# A nanobody against Immunity protein 74

Our target is Immunity protein 74 from Beijerinckiaceae, possibly one domain of it: MTRKRGDRPEVALTEGAIRVSWKGKVRTILPSAKPPDAEDEADFFVDLDDVVCWDPPDDDAEIEMDELQRILEAIDEAFERMGLVVAYE

Our starting nanobody, numbered sequentially along the chain like the target, is: QLQLVESGGGLVQAGGSMRLSCAASGSISGSPMGWHRQAPGKQRELVAAILGNKTNYDDSVKGRFTISRDNTKNTVYLQMNSLKVEDTAVYYCARKDFRNPIQLYWGQGTQVTVSS

Predicted complex (target, then binder):
């Protein structure tokens, strides 16, 4: 029996993007190009400088630092479950 | 094992400026990075933290200190302006590990001494 709660970020990889749902808000993260100086290979590159606000209609709200930390933890857990590697820039 | 090496500390007069650097032996992208300090006889305290483009500062340093990072050099910086004698401390670079969230990785520290 699985019960979802709005007290933690939920992560899905769908249509080539990371979709994060939390607190009734959504953030879609598109893959960024591999940086030319990146030392590691990954299945998905995230440009953290682009992760600023939630998606519309909540795009007037910034993602707070503690929220971003928990979002990145959830992304790491989801990619680990899928056997995929995510890198952040 | 990830290593963090601080540099840039030294002696500076009150009102002066100093930039600390923290070089990491591996990638720091996606990890919260921070600067902590410990003055003689006091507990180690968070000074500044950075994750992506988000920053957070202790109230005592807001407007005077700026944390930044260069992911291409795996380096975090602390620009300290308008230094005060009470800023005198050993400054430590720290990294939080998402997979072991209790665990902080520390550098060996760099001394900052502010003289009046």
């Amino acid at each position: 029996m699985t019960r979802k709660r709005g007290d933690r970020p939920e992560v899905a990889l769908t249509e080539g993007a990371i979709r994060v749902s939390w607190k009734g808000k959504v953030r879609t993260i598109l893959p960024s190009a591999k940086p030319p100086d990146a030392e590691d290979e990954a299945d998905f590159f995230v440009d953290l400088d682009d992760v600023v606000c939630w998606d519309p209609p909540d795009d007037d709200a910034e993602i707070e630092m503690d929220e971003l930390q928990r979002i990145l933890e959830a992304i790491d857990e989801a990619f680990e479950r899928m056997g995929l590697v995510v890198a952040y820039e | 094992q990830l290593q963090l090496v601080e540099s840039g500390g030294g002696l500076v007069q009150a009102g002066g400026s100093m930039r600390l650097s923290c070089a990491a032996s591996g990638s720091i992208s996606g990890s919260p990075m921070g600067w902590h300090r410990q003055a003689p006889g006091k507990q180690r305290e968070l000074v500044a933290a950075i994750l992506g483009n988000k920053t957070n500062y202790d109230d005592s340093v807001k407007g005077r200190f700026t944390i930044s990072r260069d992911n291409t050099k795996n380096t975090v910086y602390l620009q300290m302006n308008s230094l005060k004698v009470e800023d005198t401390a050993v400054y430590y670079c720290a990294r939080k590990d998402f997979r072991n969230p209790i665990q902080l990785y520390w550098g060996q520290g760099t001394q900052v001494t502010v003289s009046s």

Every structure and every effect on binding here is a computed prediction, presumably a reasonable guess, and none has been measured.

## CDR2 and the other loops

Our first mutant makes two swaps in the binder's CDR2, N53R and K54I, and the predicted effect on binding is favorable. Asn53 only grazes the target, whereas Arg53 hydrogen-bonds to the backbone of target Asp49 and rests against that residue and Val52. Binder Lys54 has a salt bridge to target Glu62 and hydrogen bonds to the backbone of Val52 and Ile63. Ile54 gives those up and nestles among target Val52, Met65 and Leu68, a greasy patch that plausibly suits it. We carry both swaps forward as the running best.

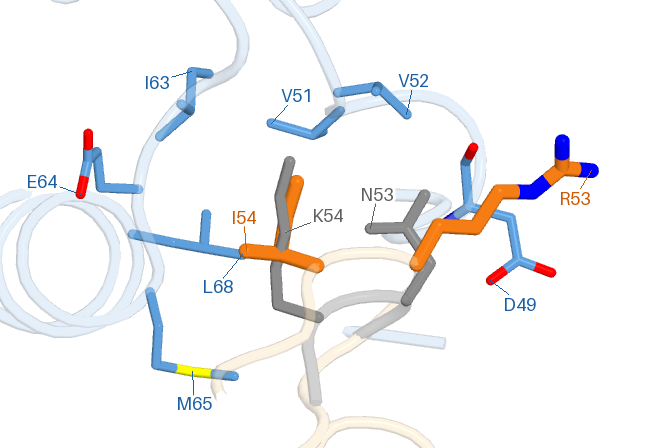
N53R and K54I, with old side chains in gray, new ones in orange, and target residues including Asp49, Val52, Met65 and Leu68 in blue. The close-ups each come from a single predicted structure, whose polar contacts are dashed; the text follows the consensus of the predictions, so the two can differ.

With G30S and A49T, the binder's predicted hold on the target loosens sharply. In the running best, Gly30 skims target Leu48, Tyr88 and Glu89, and binder Ala49 just reaches target Met65. Both swaps add bulk, perhaps where there is little room, but the mutant cannot be placed reliably, so we have no new contacts to check.

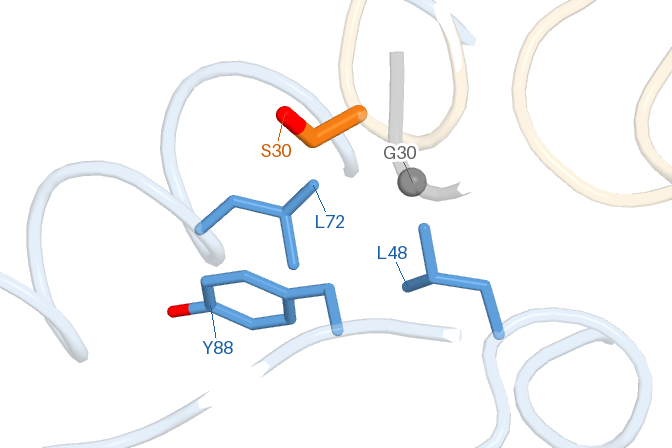
G30S beside target Leu48, Leu72 and Tyr88.

After G52L and R53Y, the binder is expected to hold on far more loosely than the running best does. We remove the arginine that bonds to the backbone of target Asp49, along with a glycine lying lightly against target Leu48 and Asp49. Glycine allows turns that leucine resists, so the loop may be strained, though no trustworthy pose emerges to show it.

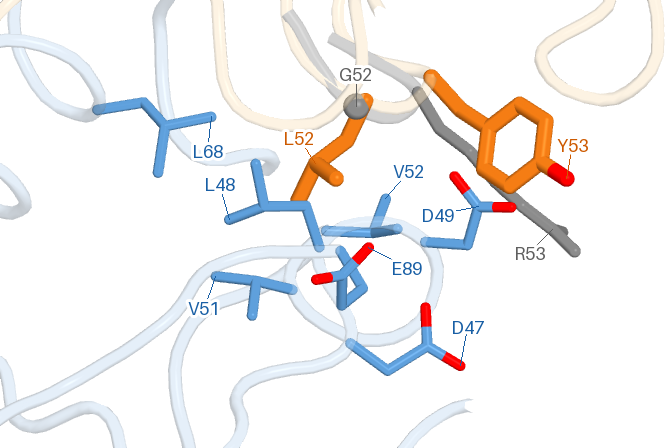
G52L and R53Y laid onto the earlier design's pose, near target Leu48, Asp49 and Val52.

Next we evaluate A49V with R99S, and the computed call is strongly unfavorable. Serine cannot replace the salt bridge from binder Arg99 to target Asp76, and valine puts a branched side chain where a small alanine borders target Met65. Either could matter, and the mutant's position is too uncertain to tell us which.

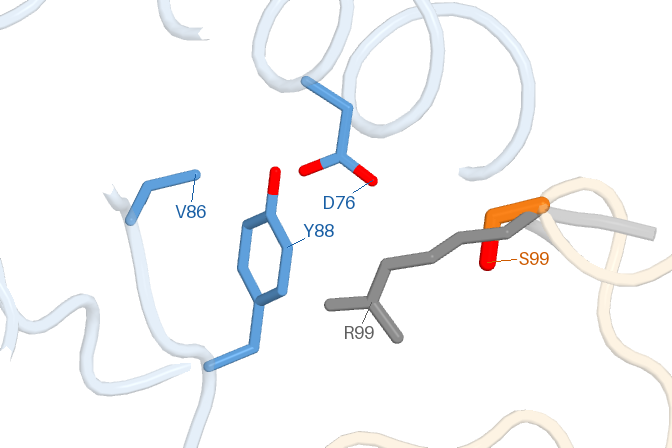
R99S laid onto the earlier design's pose, near target Asp76, Val86 and Tyr88.

## CDR1, CDR3 and the target helix

With P32E and N100I, the modelled hold tightens greatly. Binder Pro32 hardly meets target Gln69, while the longer, polar Glu32 hydrogen-bonds to it. Binder Asn100 has no lasting partner, while Ile100 lies against target Asp76 and Glu77 and bonds to Asp76 through its own backbone. Even acidic residues have carbon stems on which a hydrophobic side chain can rest.

Nearby, binder Lys96 gains a salt bridge to target Glu73 and binder Phe98 settles against target Gln69, although the binder's Arg99 loses its bridge. The gain may come from engaging more of this helix. Both swaps join the running best.

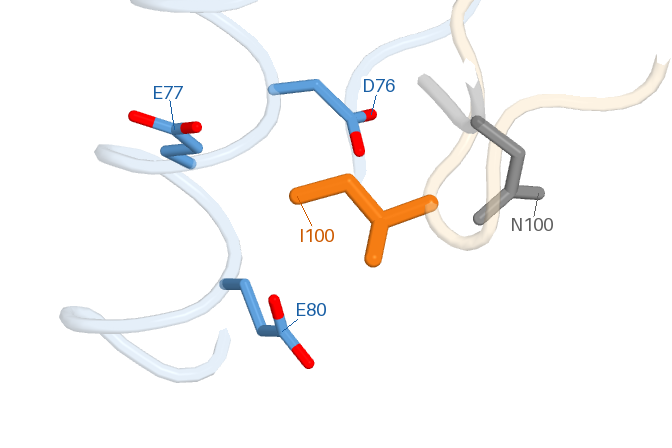
N100I with target Asp76, Glu77 and Glu80, the old binder laid onto the new pose.

After G30N and K96N, the binder is predicted to hold on more loosely than the running best does. Asn30 does lean on target Tyr88, but the short, neutral Asn96 loses the salt bridge to target Glu73. Binder Ile100 also lets go of target Asp76 and Glu77, so a small gain in CDR1 seems outweighed by losses in CDR3.

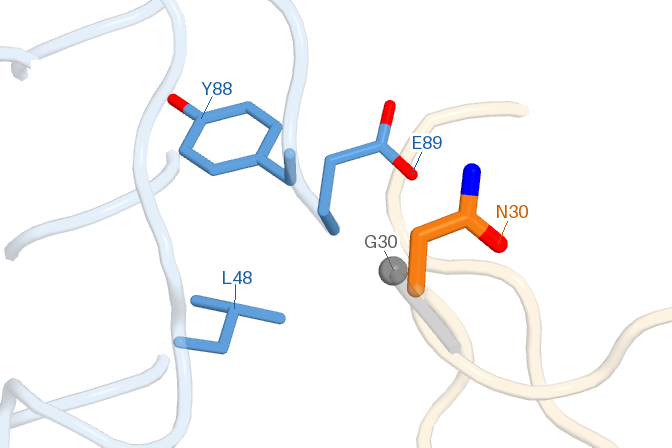
G30N beside target Leu48, Tyr88 and Glu89.

For S29Y with I50V, the prediction is unfavorable. Binder Ser29 hydrogen-bonds to target Glu89, and tyrosine keeps the contact but loses the bond. At binder position 50, isoleucine and valine alike only brush target Met65. The missing bond is the visible cost, though valine might also change the nanobody's internal packing.

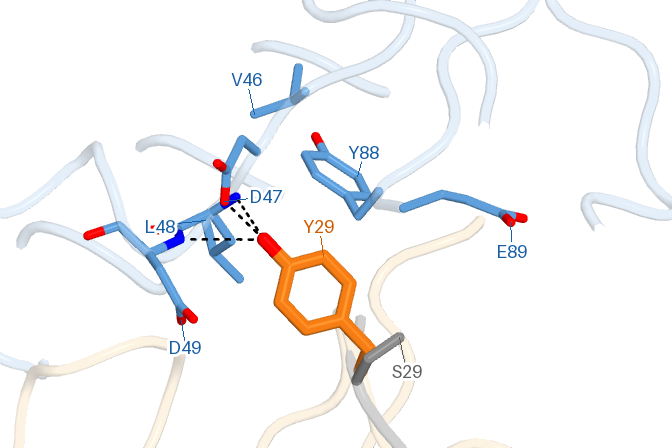
S29Y near target Leu48, Asp49, Tyr88 and Glu89.

## Around target Met65 and Gln69

With L51W and G52K, the expected hold becomes much looser. Binder Leu51 sits against target Met65, Leu68, Gln69 and Leu72, a largely hydrophobic face of the helix. Tryptophan may be too big for that spot, and lysine may crowd the place where binder Gly52 approaches target Leu48 and Asp49. Without a dependable pose, both remain guesses.

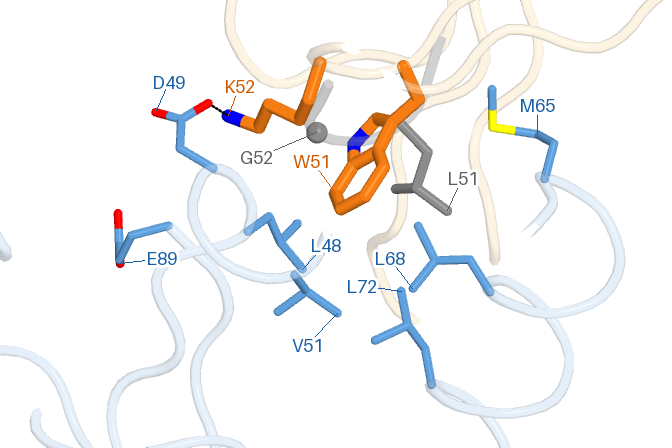
L51W and G52K near target Leu48, Asp49, Met65, Leu68 and Leu72.

After N56D and F98Y, the binder is predicted to hold on more tightly than the running best does. Asp56 rests on target Met65 just as asparagine does. Binder Tyr98 keeps phenylalanine's contacts with target Gln69, Leu72 and Glu73 and also reaches Tyr88, plausibly because the hydroxyl lengthens the side chain.

The rest of CDR3 adjusts. The backbone hydrogen bond to target Asp76 passes from binder Ile100 to Arg99, Ile100 picks up target Glu80, and binder Lys96 loses its salt bridge. We cannot divide the credit between the swaps, and both go into the running best.

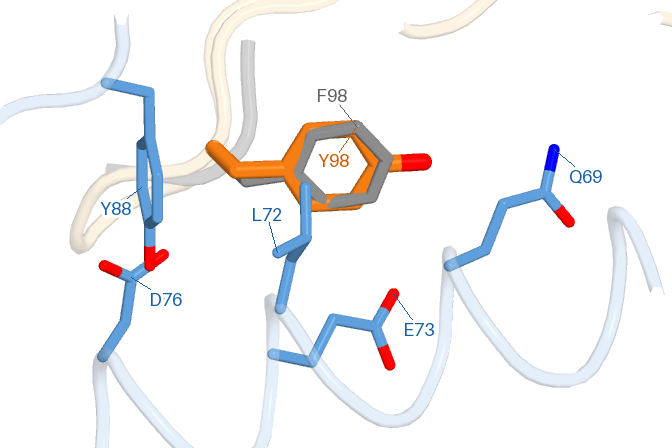
F98Y among target Gln69, Leu72, Glu73, Asp76 and Tyr88.

Now we evaluate E32P with R53N, and the computed call is strongly unfavorable. Restoring these starting residues removes the side chains that hydrogen-bond to target Gln69 and the backbone of target Asp49. The binder no longer finds a convincing position, which suggests that at least one of these polar links helps to seat it.

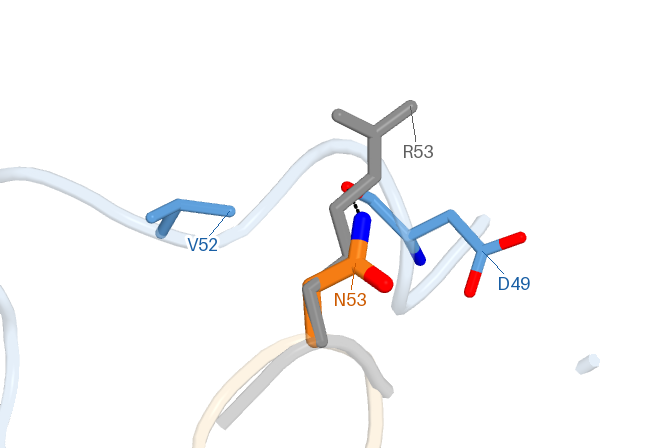
R53N beside target Asp49 and Val52.

With G30M and I50L, the predicted hold weakens greatly. Met30 presses on target Tyr88 and Glu89, which glycine only skims, while binder Tyr98 loses its own contact with Tyr88. Binder Leu50 stays at the fringe of target Met65. Methionine may disturb the meeting of the two tyrosines, but the contacts hardly explain so large a drop.

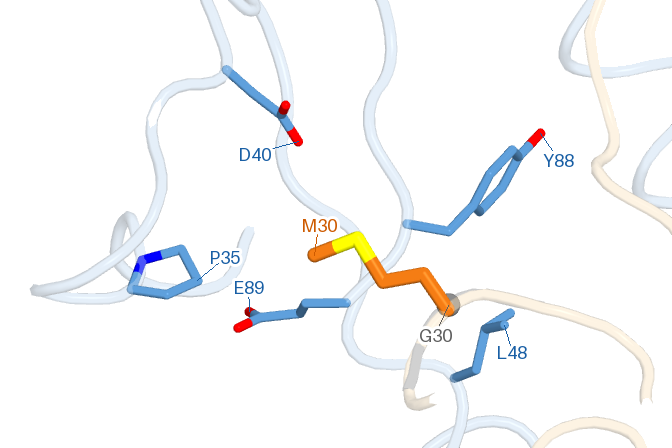
G30M near target Asp40, Leu48, Tyr88 and Glu89.

After E32V and Y98F, we expect a looser grip than the running best has. Val32 touches target Met65 and Gln69 but cannot make glutamate's hydrogen bond, and binder Phe98 falls short of target Tyr88. CDR3 also slips from target Asp76 and Glu77. Binder Ser29 and Ile54 gain contacts with target Glu89 and Ile63, respectively, apparently too little to compensate.

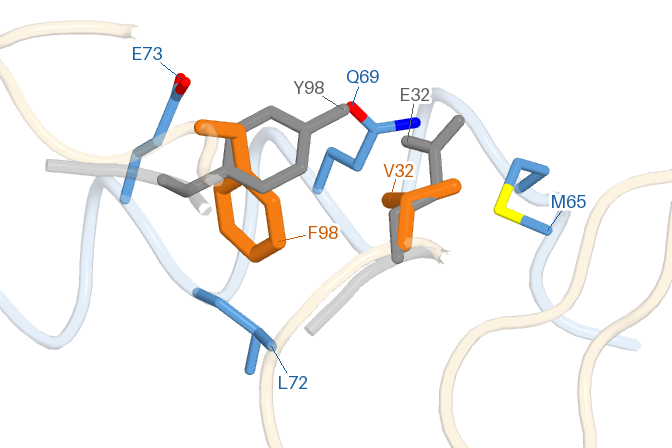
E32V and Y98F with target Met65, Gln69, Leu72 and Glu73, the old binder laid onto the new pose.

For I54K with I100N, the predicted effect on binding is unfavorable. Lys54 recovers its salt bridge to target Glu62 and its bonds to the backbone of Val52 and Ile63, but leaves Leu68. Binder Asn100 takes over the backbone bond to target Asp76 and stays against Glu80, without isoleucine's packing on Asp76 and Glu77. Binder Arg53 also loses target Val52. Notice that added polar bonds need not help: close hydrophobic fit seems worth more at one or both positions.

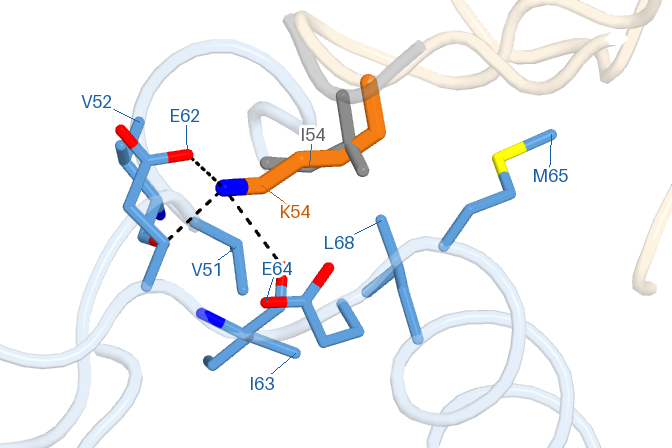
I54K among target Val52, Glu62, Ile63, Met65 and Leu68.

## Binder positions 50 to 54

With G30S and L51F, the modelled hold loosens sharply. Ser30 remains on the margin, and Phe51 meets the same target residues as leucine: Met65, Leu68 and Leu72. The losses lie farther away. The binder's framework Arg69 loses a salt bridge to target Asp49, and CDR3 loses its bond to target Asp76 and its contact with Glu77. Perhaps the added bulk nudges the whole binder out of register.

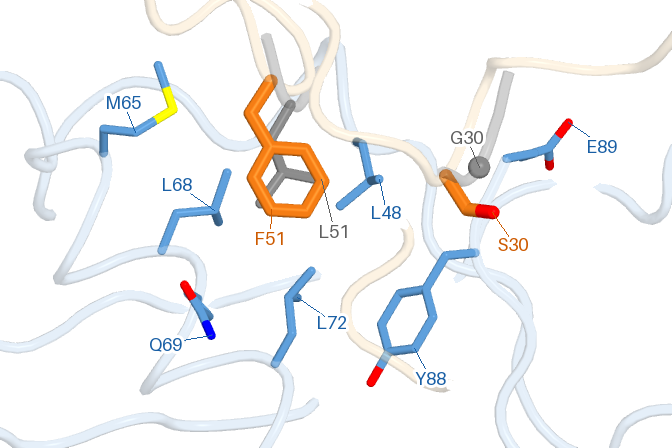
G30S and L51F near target Leu48, Met65, Leu68, Leu72 and Tyr88.

After I50R and G52L, the binder is expected to hold on far more loosely than the running best does. Binder Ile50 scarcely touches target Met65, so its job may be to support the loop, which a charged arginine could upset. Leucine again replaces the glycine next to target Leu48 and Asp49. There is no reliable complex in which to test either idea.

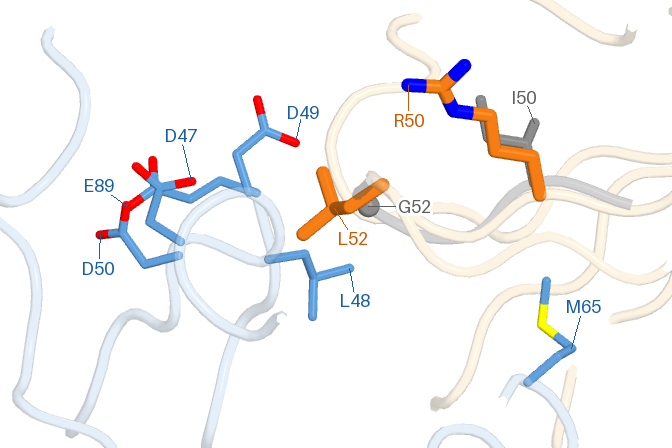
I50R and G52L laid onto the earlier design's pose, near target Leu48, Asp49 and Met65.

We evaluate L51R with I54V, and the computed call is strongly unfavorable. The binder adopts a different pose, in which Arg51 forms a salt bridge with target Glu62 and bonds to the backbone of target Val51 and Ile63. The smaller Val54 retains only target Val52. Neither binder residue now covers target Leu68 or Leu72, and the new polar links seem a poor exchange for that hydrophobic surface.

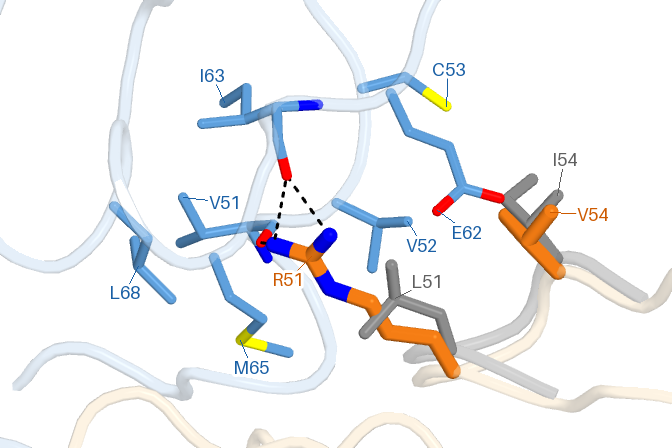
L51R and I54V with target Val51, Val52, Glu62, Ile63 and Met65, the old binder laid onto the new pose.

## Around target Glu73 and Tyr88

With G30E and I102E, the predicted hold becomes far weaker. Glu30 rests on target Tyr88, but binder Glu102 loses isoleucine's contact with target Glu73. Binder Tyr98 trades target Gln69 for Asp76, while binder Arg99 and Ile100 both release Asp76. Each swap puts negative charge near a target acid, Glu89 or Glu73, so repulsion is a reasonable suspicion.

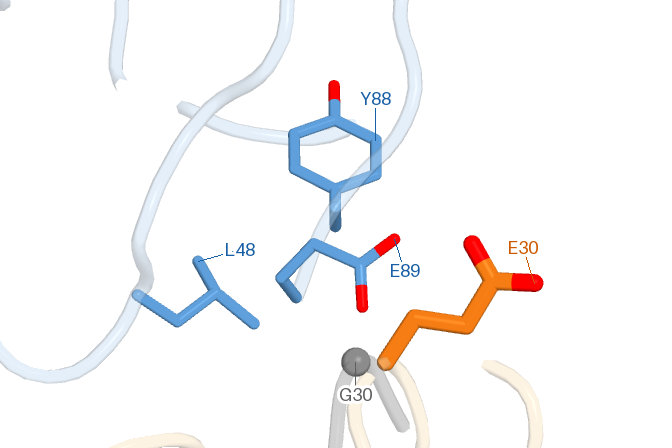
G30E beside target Leu48, Tyr88 and Glu89.

After S29G and K96G, the modelled grip is looser than that of the running best. By now, binder Ser29 and Lys96 make only glancing contact, so direct losses explain little. Glycines may instead make the loops too flexible. CDR3 does rearrange: Tyr98 leaves target Tyr88 and hydrogen-bonds to target Asp76, binder Arg99 exchanges its backbone bond to that aspartate for a salt bridge, and binder Ile100 draws away from it.

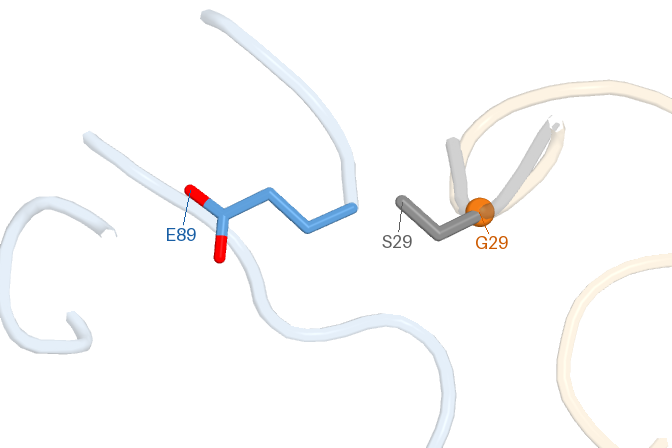
S29G beside target Glu89.

For L51Y with Y98H, the prediction is strongly unfavorable. Tyr51 adds target Leu48 and Gln69 to leucine's partners, but the binder's smaller His98 keeps only target Gln69, losing Leu72, Glu73 and Tyr88. Binder Arg99 and Ile100 also come away from target Asp76 and Glu77. Broader contact in CDR2 apparently cannot make up for a poorly seated CDR3.

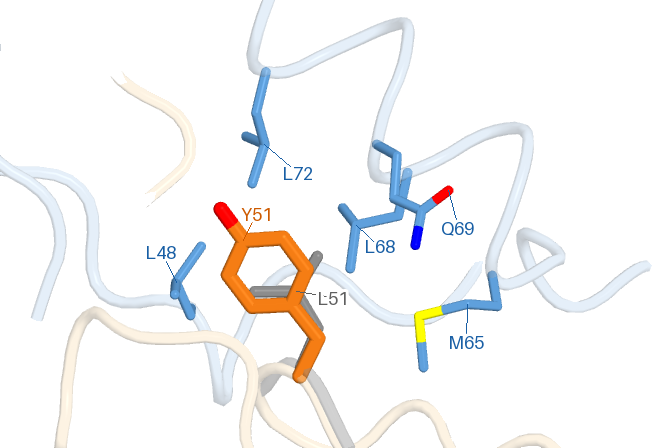
L51Y among target Leu48, Met65, Leu68, Gln69 and Leu72.

## The whole interface

The best design overall carries P32E, N53R, K54I, N56D, F98Y and N100I. Its interface is confidently modelled, and it is predicted to bind far better than the starting nanobody.

Here is its sequence: QLQLVESGGGLVQAGGSMRLSCAASGSISGSEMGWHRQAPGKQRELVAAILGRITDYDDSVKGRFTISRDNTKNTVYLQMNSLKVEDTAVYYCARKDYRIPIQLYWGQGTQVTVSS

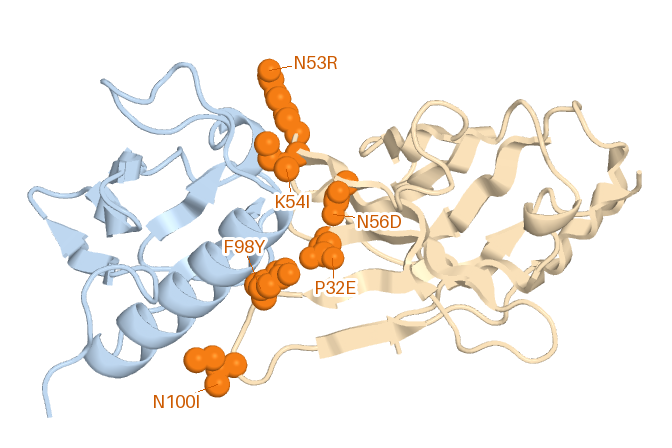
The whole final complex, with the target in pale blue, the binder in pale orange, and side chains that differ from the start as orange spheres.

So what does this target want? Our swaps come in pairs, so preferences at single positions are inferences. In CDR2, the predictions favor medium-sized aliphatic side chains, Leu51 and Ile54, over the patch formed by target Val52, Met65, Leu68 and Leu72. In CDR3, they favor a tyrosine at 98 that spans from the helix to target Tyr88. They also favor isoleucines at 100 and 102 along the target's acidic stretch from Glu73 to Glu80, with the backbone of binder Arg99 bonded to target Asp76.

Around this packing, the predictions favor polar side chains with reach: binder Glu32 to target Gln69, and binder Arg53 and Arg69 to target Asp49. Binder Asp56 borders target Met65, though its own contribution is unclear.

They disfavor enlarging the binder's Gly30, Ala49 or Gly52, replacing its Ile50, putting an aromatic ring or arginine at 51, or placing acids beside target Glu73 and Glu89. Above all, they favor keeping CDR2 and CDR3 seated on the helix together, even at the price of a salt bridge.